Engineer: The target is a family 1 glycosyltransferase from Thermus, possibly just one domain of it.

Target sequence: MRVLLVLEASGGGAGRHVADLASGLAQRGLEVHLAYSPLRLSEPFRSSLPRLRAAGVRLLEVPMRRKPHPSDLEALRTLLGYARREGPFHLVHGHSSKGGALARLLGLLLRVPVLYTPHGVVTLSPFLKPSERLLYGLAERLLAPLTSLAIAVSPWEAEALKALGYRRVEVVPNGVGVTPPSEEERQRAREALGLGPGERAVGFVGRLDLQKDPLLALEAFARLSEKLPEARLLVVGDGPLRKAVEERAQALGLSGKARLLGEREARPLLPALEALLLTSAYEGLPYVLLEAFAFEVPVVSAPTPGLGPWLKAEGLALVAESPEPEALAQALEGVLREPSLASKLAERGRAWSREWGLEGMVERTLRLYRFLQTSHRPSA

The starting design is a 64-residue minibinder: DDDDDDDAIASFVLLARSGGKGVSDEEQDRIMDRFLIYLINNEDSDDIDAFMYLYLKVKAARSR

Computed backbone of the complex, before any changes:
Amino acid sequence: MRVLLVLEASGGGAGRHVADLASGLAQRGLEVHLAYSPLRLSEPFRSSLPRLRAAGVRLLEVPMRRKPHPSDLEALRTLLGYARREGPFHLVHGHSSKGGALARLLGLLLRVPVLYTPHGVVTLSPFLKPSERLLYGLAERLLAPLTSLAIAVSPWEAEALKALGYRRVEVVPNGVGVTPPSEEERQRAREALGLGPGERAVGFVGRLDLQKDPLLALEAFARLSEKLPEARLLVVGDGPLRKAVEERAQALGLSGKARLLGEREARPLLPALEALLLTSAYEGLPYVLLEAFAFEVPVVSAPTPGLGPWLKAEGLALVAESPEPEALAQALEGVLREPSLASKLAERGRAWSREWGLEGMVERTLRLYRFLQTSHRPSA
Amino acid sequence: DDDDDDDAIASFVLLARSGGKGVSDEEQDRIMDRFLIYLINNEDSDDIDAFMYLYLKVKAARSR
């Protein structure tokens, strides 16, 4: 089976998902071609390119921009020319808005099945103006008929896609292929972070932007620190809010208790944490959450739309009663003071992680490819 | 230039969260203007739409 994946936005979870999927499909004997944009190339995705090549993934650079742009015609023409030279392709799979739009147009022109994974349904963002919500919704409704199957990484994103007019929507969660750390790994992580024996680490791990809301995490930690002086906040990530977090931490008198560690891989640091704090305004299914589950790290979460109710219903996190700093601090204090609660959350998270891992994500996606293939046949 | 952009973002985001408490109207105006310049100069940033929305919310609240 020959497949073409199209990815514009290689940052964050989308880039990681596509790299893992492309590699996993290639390892299962598919001929995988990945068209990606060099214009907004994330460092983690760039670093994955040698691994993708070693797995036999065929890579194509196609300049693509986030917003609608005249270069979209050139990108489509490049993709079409490539597909005709290297084809026939059995299907095209578009990722995120631009990659997804180009994939739908390409699939129409090639007359092959098209899958779409948005990696975040933008209409779930509270930062979307009413005019943008209308425009995005209209664009999705126009592209939905060109889509053979939409893949949502979560049930609430699946419902949002159905509301946008997608008739076939399947849920395929992101997956991680990690195992619980040894006690030696845990101790090594704590030493690497300079954590003393009595220090109790709470982690914020993610981009320092309005979506992830590191300032809310800092405000919640400030309240917690008044009640639990041995608590420490580790802020892992970078982004446009980095300086705002630094200045606010200083203004709150949190020097030495709140530490900004910059952008780092989260996996080596997670074993040091007693809790992971999620304060996002909206989410799909973030990778750091799945890693926390696999590493048996208890999660405390804001009541993020979709994610919060799901975490609560599944018993996967302690979800604050409101998105206010005081409610988050109370939830953090609960996890840090109640070992039985912390253990229950960690055990439930680990069980979920064993059921919903990286191999399962690849197999579920491949199963959907094979389903569409039984209805379509490439010209040879 | 990155430090200037970081300062503009930090000042604005902290203003938005505090509602301007303890910040004179003149300083608030300076912060808003500096952030608008950042928005104009960075129209292709990943975060620009969310920042523009937040800017408009804060501007509306101050005009009340």
């Amino acid at each position: 089976m020959r497949v073409l994946l199209v990815l514009e936005a290689s940052g964050g979870g989308a880039g990681r998902h596509v790299a893992d999927l492309a590699s996993g499909l290639a390892q299962r004997g598919l001929e995988v071609h990945l068209a990606y944009s060099p214009l907004r190339l994330s460092e983690p995705f760039r670093s994955s390119l040698p691994r993708l090549r070693a797995a036999g993934v065929r890579l194509l650079e196609v300049p693509m921009r986030r917003k609608p742009h005249p270069s979209d015609l050139e990108a489509l023409r490049t993709l079409l020319g490539y597909a005709r030279r290297e084809g026939p392709f059995h299907l095209v799979h578009g990722h995120s808005s631009k990659g997804g739009a180009l994939a739908r147009l390409l699939g129409l022109l090639l007359r092959v099945p098209v899958l779409y994974t948005p990696h975040g349904v933008v209409t779930l963002s509270p930062f979307l103006k009413p005019s943008e919500r209308l425009l995005y919704g209209l664009a999705e409704r126009l592209l939905a008929p060109l889509t053979s199957l939409a893949i949502a990484v979560s049930p609430w994103e699946a419902e949002a896609l159905k509301a946008l007019g997608y008739r076939r929507v399947e849920v395929v969660p992101n997956g991680v292929g990690v195992t619980p750390p040894s006690e030696e790994e845990r101790q090594r992580a704590r030493e690497a972070l300079g954590l003393g024996p009595g220090e109790r680490a709470v982690g914020f791990v993610g981009r320092l932007d309005l979506q992830k809301d590191p300032l809310l995490a800092l405000e919640a930690f400030a309240r917690l620190s008044e009640k639990l002086p041995e608590a420490r906040l580790l802020v892992v990530g970078d982004g446009p809010l980095r300086k705002a977090v630094e200045e606010r931490a200083q203004a709150l008198g949190l020097s030495g208790k709140a530490r900004l560690l910059g952008e780092r891989e989260a996996r080596p640091l997670l074993p040091a944490l007693e809790a992971l704090l999620l304060t996002s305004a909206y989410e799909g299914l973030p990778y750091v959450l799945l890693e926390a589950f696999a590493f048996e790290v208890p999660v405390v979460s804001a009541p993020t739309p979709g994610l919060g109710p799901w975490l609560k219903a599944e018993g996967l996190a302690l979800v604050a009663e409101s998105p206010e700093p005081e409610a988050l601090a109370q939830a953090l204090e609960g996890v840090l003071r109640e070992p039985s609660l912390a253990s229950k959350l960690a055990e439930r998270g680990r069980a979920w992680s064993r059921e919903w891992g990286l191999e399962g994500m690849v197999e579920r996606t491949l199963r959907l490819y094979r389903f569409l293939q039984t209805s379509h046949r490439p010209s040879a | 230039d990155d430090d200037d952009d970081d300062d503009a973002i930090a000042s604005f985001v902290l203003l938005a969260r505090s509602g301007g408490k303890g910040v004179s109207d003149e300083e608030q105006d300076r912060i808003m203007d500096r952030f608008l310049i950042y928005l104009i100069n960075n129209e292709d940033s990943d975060d620009i739409d969310a920042f523009m929305y937040l800017y408009l919310k804060v501007k509306a609240a101050r005009s009340r």

Where does it sit?

Analyst: Its first and third helices lie across target loops and helices, where Phe127, Leu210, Leu215, Pro240 and Leu241 offer nonpolar surface among charged residues such as Arg207, Asp213, Lys243 and Glu247. The structures and binding effects here, however plausible, are computed rather than measured.

Engineer: Each round edits the template, meaning the best design so far. In helix 1, binder Arg17 forms a salt bridge with target Asp213 and rests against Leu215. Would Arg17→Leu be worth keeping?

Analyst: No, predicted binding declines sharply, and the binder has no reliable placement. Leucine cannot pair with Asp213, so it may leave that charge covered without a partner.

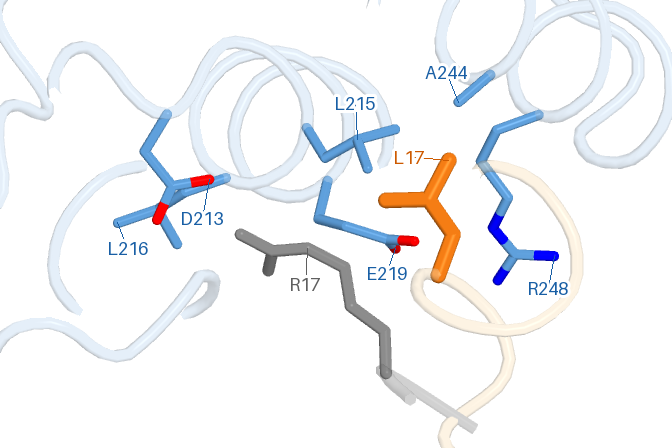
Arg17→Leu laid onto the earlier pose near target Asp213 and Leu215, with the old side chain gray, the new one orange and target residues blue. The close-ups each come from a single predicted structure, whose polar contacts are dashed; a bond that most other predictions lack is treated as absent in the text.

Engineer: In helix 3, binder Asp47 pairs with target Arg207, near Asp209 and Pro240, while binder Phe51 touches Leu210, Pro240 and Leu241. Is a variant with Asp47→Asn and Phe51→Trp worse than the template?

Analyst: Yes, it is predicted to bind worse, and its position is uncertain. The lost charge or the larger ring could be responsible; this round cannot separate them.

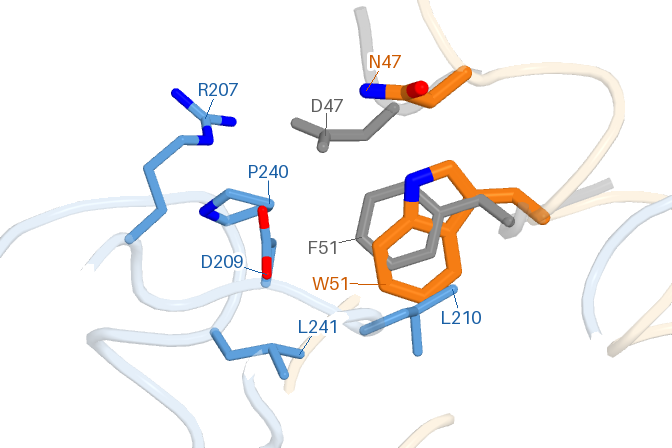
Asp47→Asn and Phe51→Trp with target Arg207, Asp209, Leu210, Pro240 and Leu241.

Engineer: Binder Ala10, in helix 1, lies against target Lys243 and Ala244. Were the binder to carry Ala10→Ser, how would it fare?

Analyst: Better, by the prediction. Serine keeps those contacts and hydrogen-bonds to target Glu247, probably gaining a polar partner for very little added bulk. Ser10 enters the template.

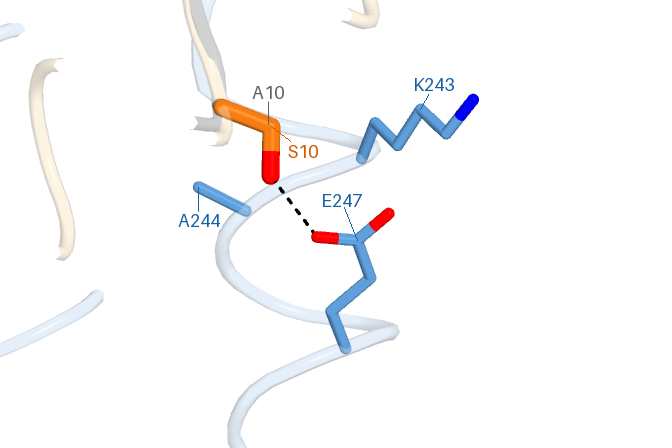
Ala10→Ser with target Lys243, Ala244 and Glu247.

Engineer: Back to binder Arg17, beside target Asp213 and Leu215. Imagine only Arg17→Tyr is changed. How would affinity compare?

Analyst: Predicted affinity is higher, and Tyr17 is carried forward. Its hydroxyl hydrogen-bonds to Asp213 while it still touches Leu215. Tyrosine seems to suit both the polar and the nonpolar neighbour, without needing a charge.

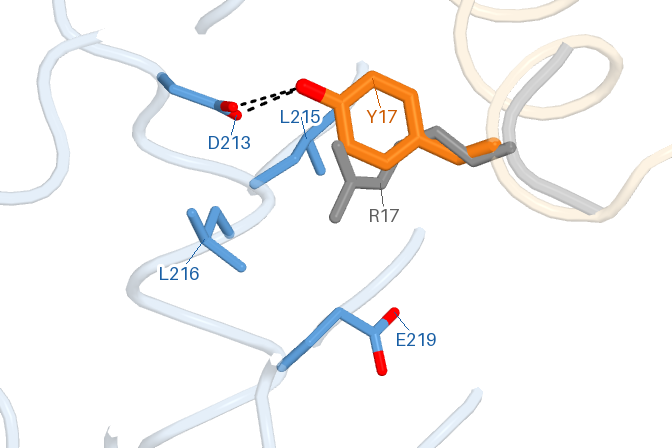
Arg17→Tyr with target Asp213, Leu215 and Leu216.

Engineer: With binder Tyr17 meeting Asp213 and Leu215, would Tyr17→Phe be worth adopting?

Analyst: No, modelled binding declines. The Leu215 contact survives, but the hydrogen bond goes with the hydroxyl. Together with the leucine result, this suggests Asp213 needs a donor.

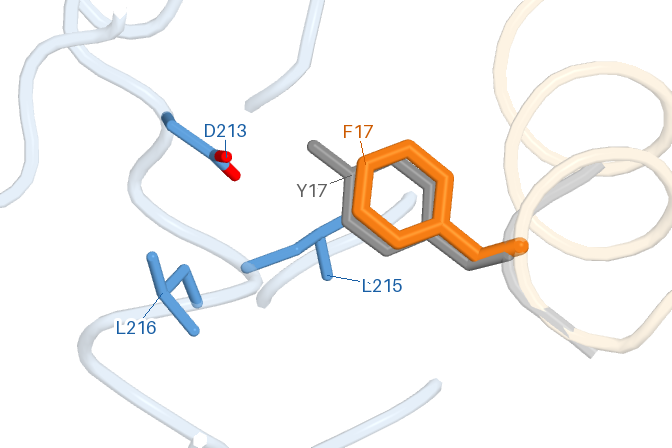
Tyr17→Phe with target Asp213, Leu215 and Leu216.

Engineer: Early in helix 1, binder Asp6 makes a salt bridge with target Arg242 and touches Lys243. Is the Asp6→Gln variant worse?

Analyst: No, they are predicted to be comparable, so Asp6 stays. Glutamine hydrogen-bonds to the target backbone at Gly239 and Lys243 and touches Pro240 and Lys243, perhaps offsetting the lost salt bridge.

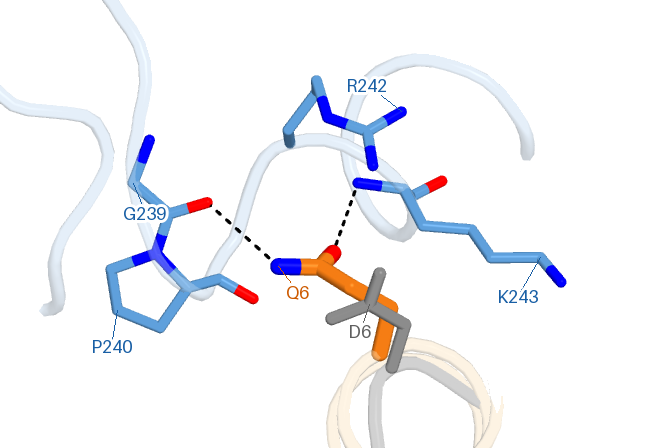
Asp6→Gln with target Gly239, Pro240, Arg242 and Lys243.

Engineer: Binder Leu14, in helix 1, nestles against target Leu215, Ala244 and Arg248. How would Leu14→Phe fare?

Analyst: Likely worse than the template. In the model, phenylalanine only grazes Arg248, and binder Val13 loses target Leu241. The rigid ring probably fits poorly and disturbs the neighbouring packing.

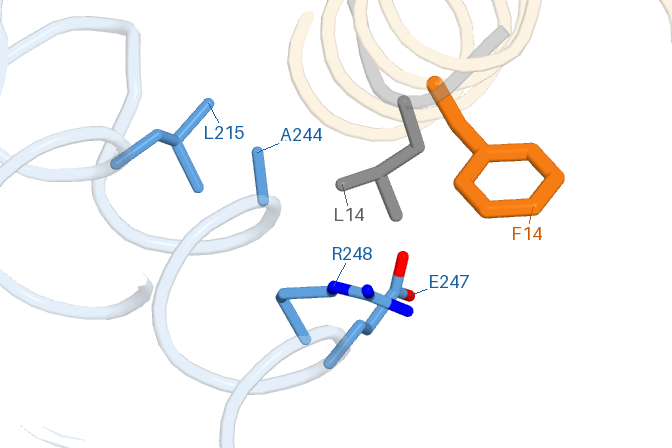
Leu14→Phe with target Leu215, Ala244 and Arg248.

Engineer: Binder Phe51 spans target Leu210, Pro240 and Leu241. With Phe51→Leu alone, how would affinity compare?

Analyst: Computed affinity is lower. Leucine retains only Leu210, apparently too small to cover the patch. Binder Tyr53 gains contact with target Leu128, but that does not seem to compensate.

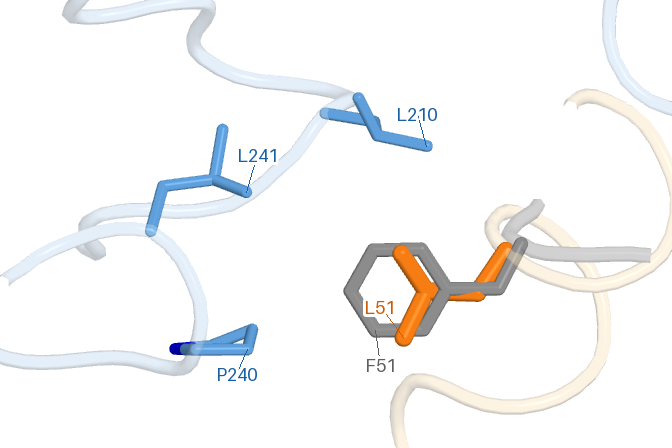
Phe51→Leu with target Leu210, Pro240 and Leu241.

Engineer: Binder Glu43, in a loop, has no lasting target contact, and Leu56, in helix 3, just brushes target Lys129. Would Glu43→Pro with Leu56→Arg be worth keeping?

Analyst: Yes, predicted binding improves, and both enter the template. Pro43 also stays clear of the target, while Arg56 lies against Lys129 despite their shared positive charge. These contacts don't explain the gain, and this round credits neither edit individually.

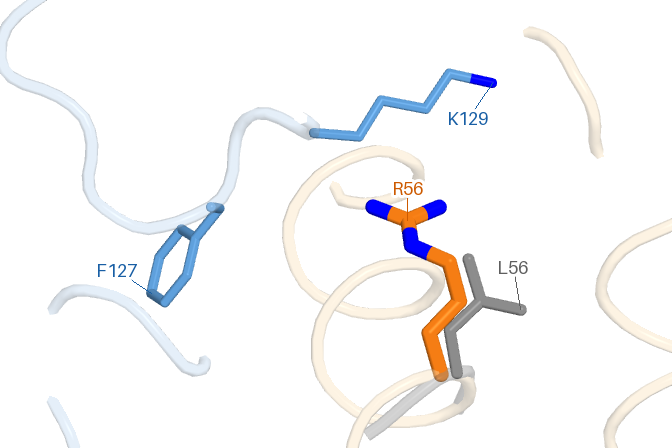
Leu56→Arg with target Phe127 and Lys129.

Engineer: Binder Phe51 still covers its patch, and Tyr53, on the same helix, leans on target Phe127. Is Phe51→Leu with Tyr53→Phe worse than the template?

Analyst: Yes, worse in the prediction. Leu51 again reaches only Leu210, while Phe53 keeps Phe127. The edit at 51 was unfavorable alone and could account for this, leaving the effect of Phe53 unresolved.

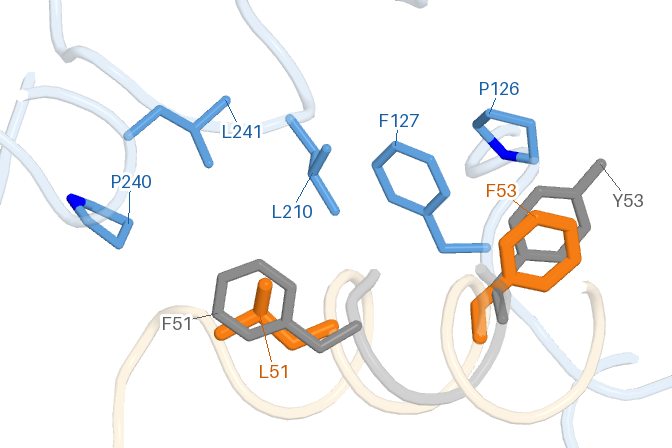
Phe51→Leu and Tyr53→Phe with target Phe127, Leu210, Pro240 and Leu241.

Engineer: Binder Arg56 sits against target Lys129. How would the reversal, Arg56→Leu, fare?

Analyst: Likely on par, so Arg56 remains. Leucine makes no persistent target contact, yet the prediction hardly moves. That points to Pro43 as the source of the earlier gain, perhaps through stiffening the binder's loop.

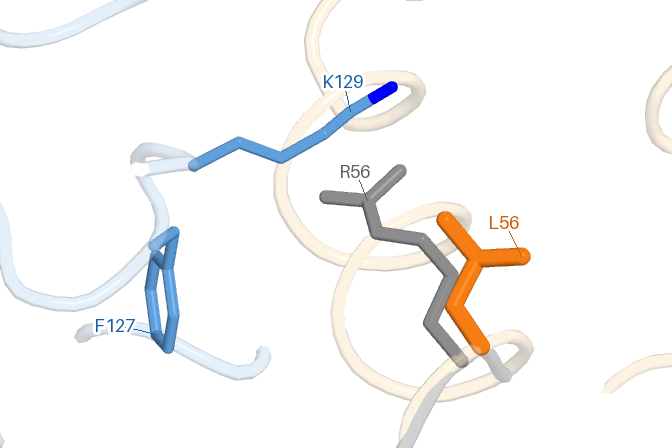
Arg56→Leu with target Phe127 and Lys129.

Engineer: Binder Leu14 touches target Leu215, Ala244 and Arg248, and Ala50, in helix 3, touches Phe127 and Leu210. Imagine Leu14→Asn with Ala50→Gly. How would affinity compare?

Analyst: It is expected to be lower. Asn14 trades its packing for a hydrogen bond to Glu247, and Gly50 only skims its neighbours, though binder Val13 gains target Ala244. Both edits remove nonpolar surface, and glycine can loosen a helix, so either could contribute.

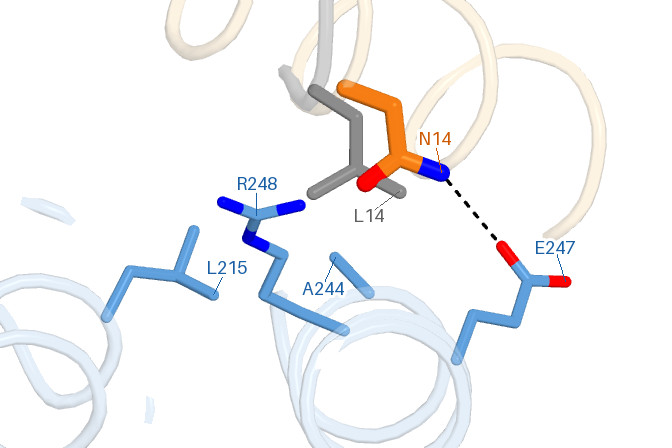
Leu14→Asn with target Leu215, Ala244, Glu247 and Arg248.

Engineer: Binder Ile9, in helix 1, rests on target Pro240. Would Ile9→Leu be worth adopting?

Analyst: No, computed binding declines. Leucine still touches Pro240, but binder Phe51 loses target Leu241. Isoleucine's branching may help seat the neighbouring helix.

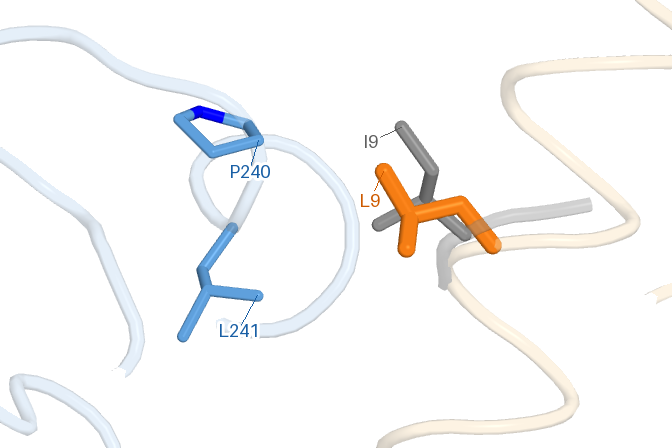
Ile9→Leu with target Pro240 and Leu241.

Engineer: Returning to binder Arg56, next to target Lys129, is the Arg56→Met variant worse?

Analyst: No, the predictions are comparable, and the template stands. Like leucine, methionine holds no stable target contact. Arginine's contact and its charge repulsion may roughly cancel, or both may matter little.

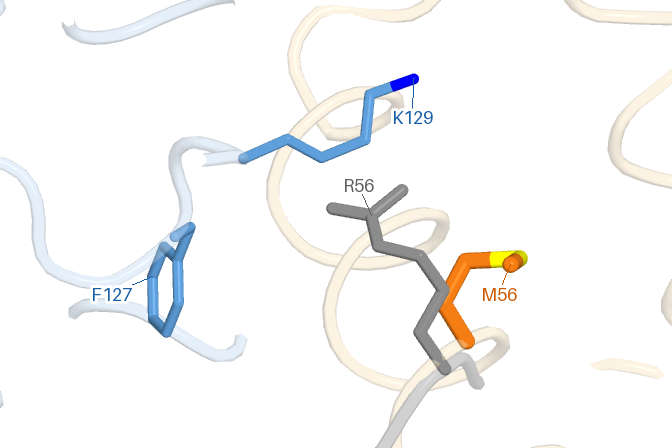
Arg56→Met with target Phe127 and Lys129.

Engineer: Binder Leu14 lies against target Leu215, Ala244 and Arg248, and Leu54, in helix 3, against Leu210. How would Leu14→Lys with Leu54→Phe fare?

Analyst: Far worse, by the prediction, with no dependable bound arrangement. Lysine might bring a charge into a nonpolar contact beside positive Arg248, and phenylalanine might crowd Leu210, but neither is isolated.

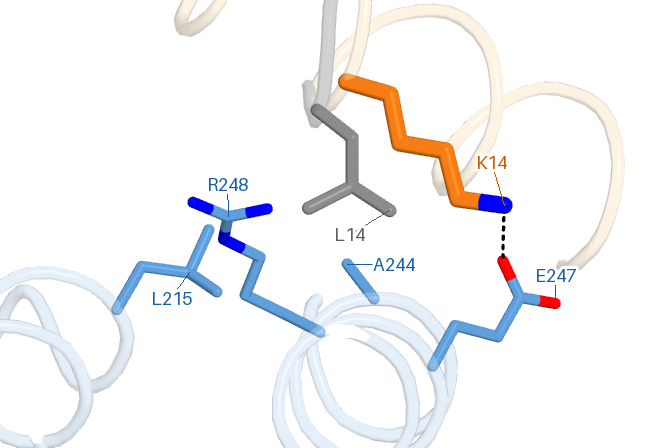
Leu14→Lys with target Leu215, Ala244, Glu247 and Arg248.

Engineer: Which design is best overall?

Analyst: The one carrying Ala10→Ser, Arg17→Tyr, Glu43→Pro and Leu56→Arg. It is predicted to bind far better than the start, with a confidently modelled interface.

Final sequence: DDDDDDDAISSFVLLAYSGGKGVSDEEQDRIMDRFLIYLINNPDSDDIDAFMYLYRKVKAARSR

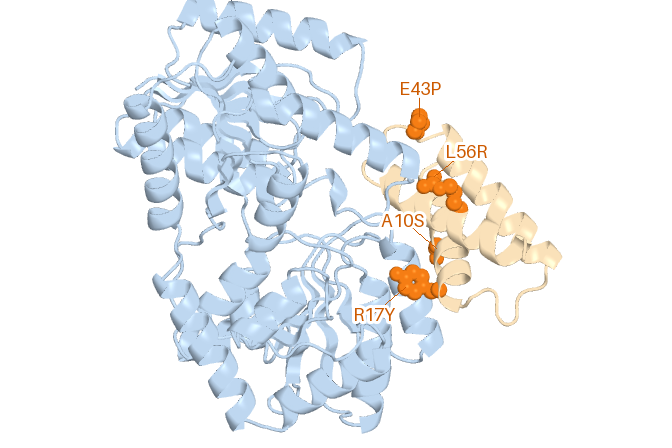
The final complex, with the target pale blue, the binder pale orange and the side chains that differ from the start as orange spheres.

Engineer: So what does this target want from a binder?

Analyst: The predictions favor closely fitted nonpolar side chains: binder Ile9 on target Pro240, Leu14 against Leu215 and Ala244, and Phe51 across Leu210, Pro240 and Leu241. Beside these, they favor hydrogen-bond donors: a small Ser10 for target Glu247 and an aromatic Tyr17 for Asp213. Binder Asp47, Ala50 and Leu54 also sit in the interface, but are only edited in combination, so their needs are less certain. Proline appears useful at loop position 43, while 6 and 56 tolerate the substitutions tried.

They disfavor a purely nonpolar residue at 17, leucine at 9 or 51, and a ring at 14. Polar or charged residues at 14 also look risky, though that evidence comes from paired edits.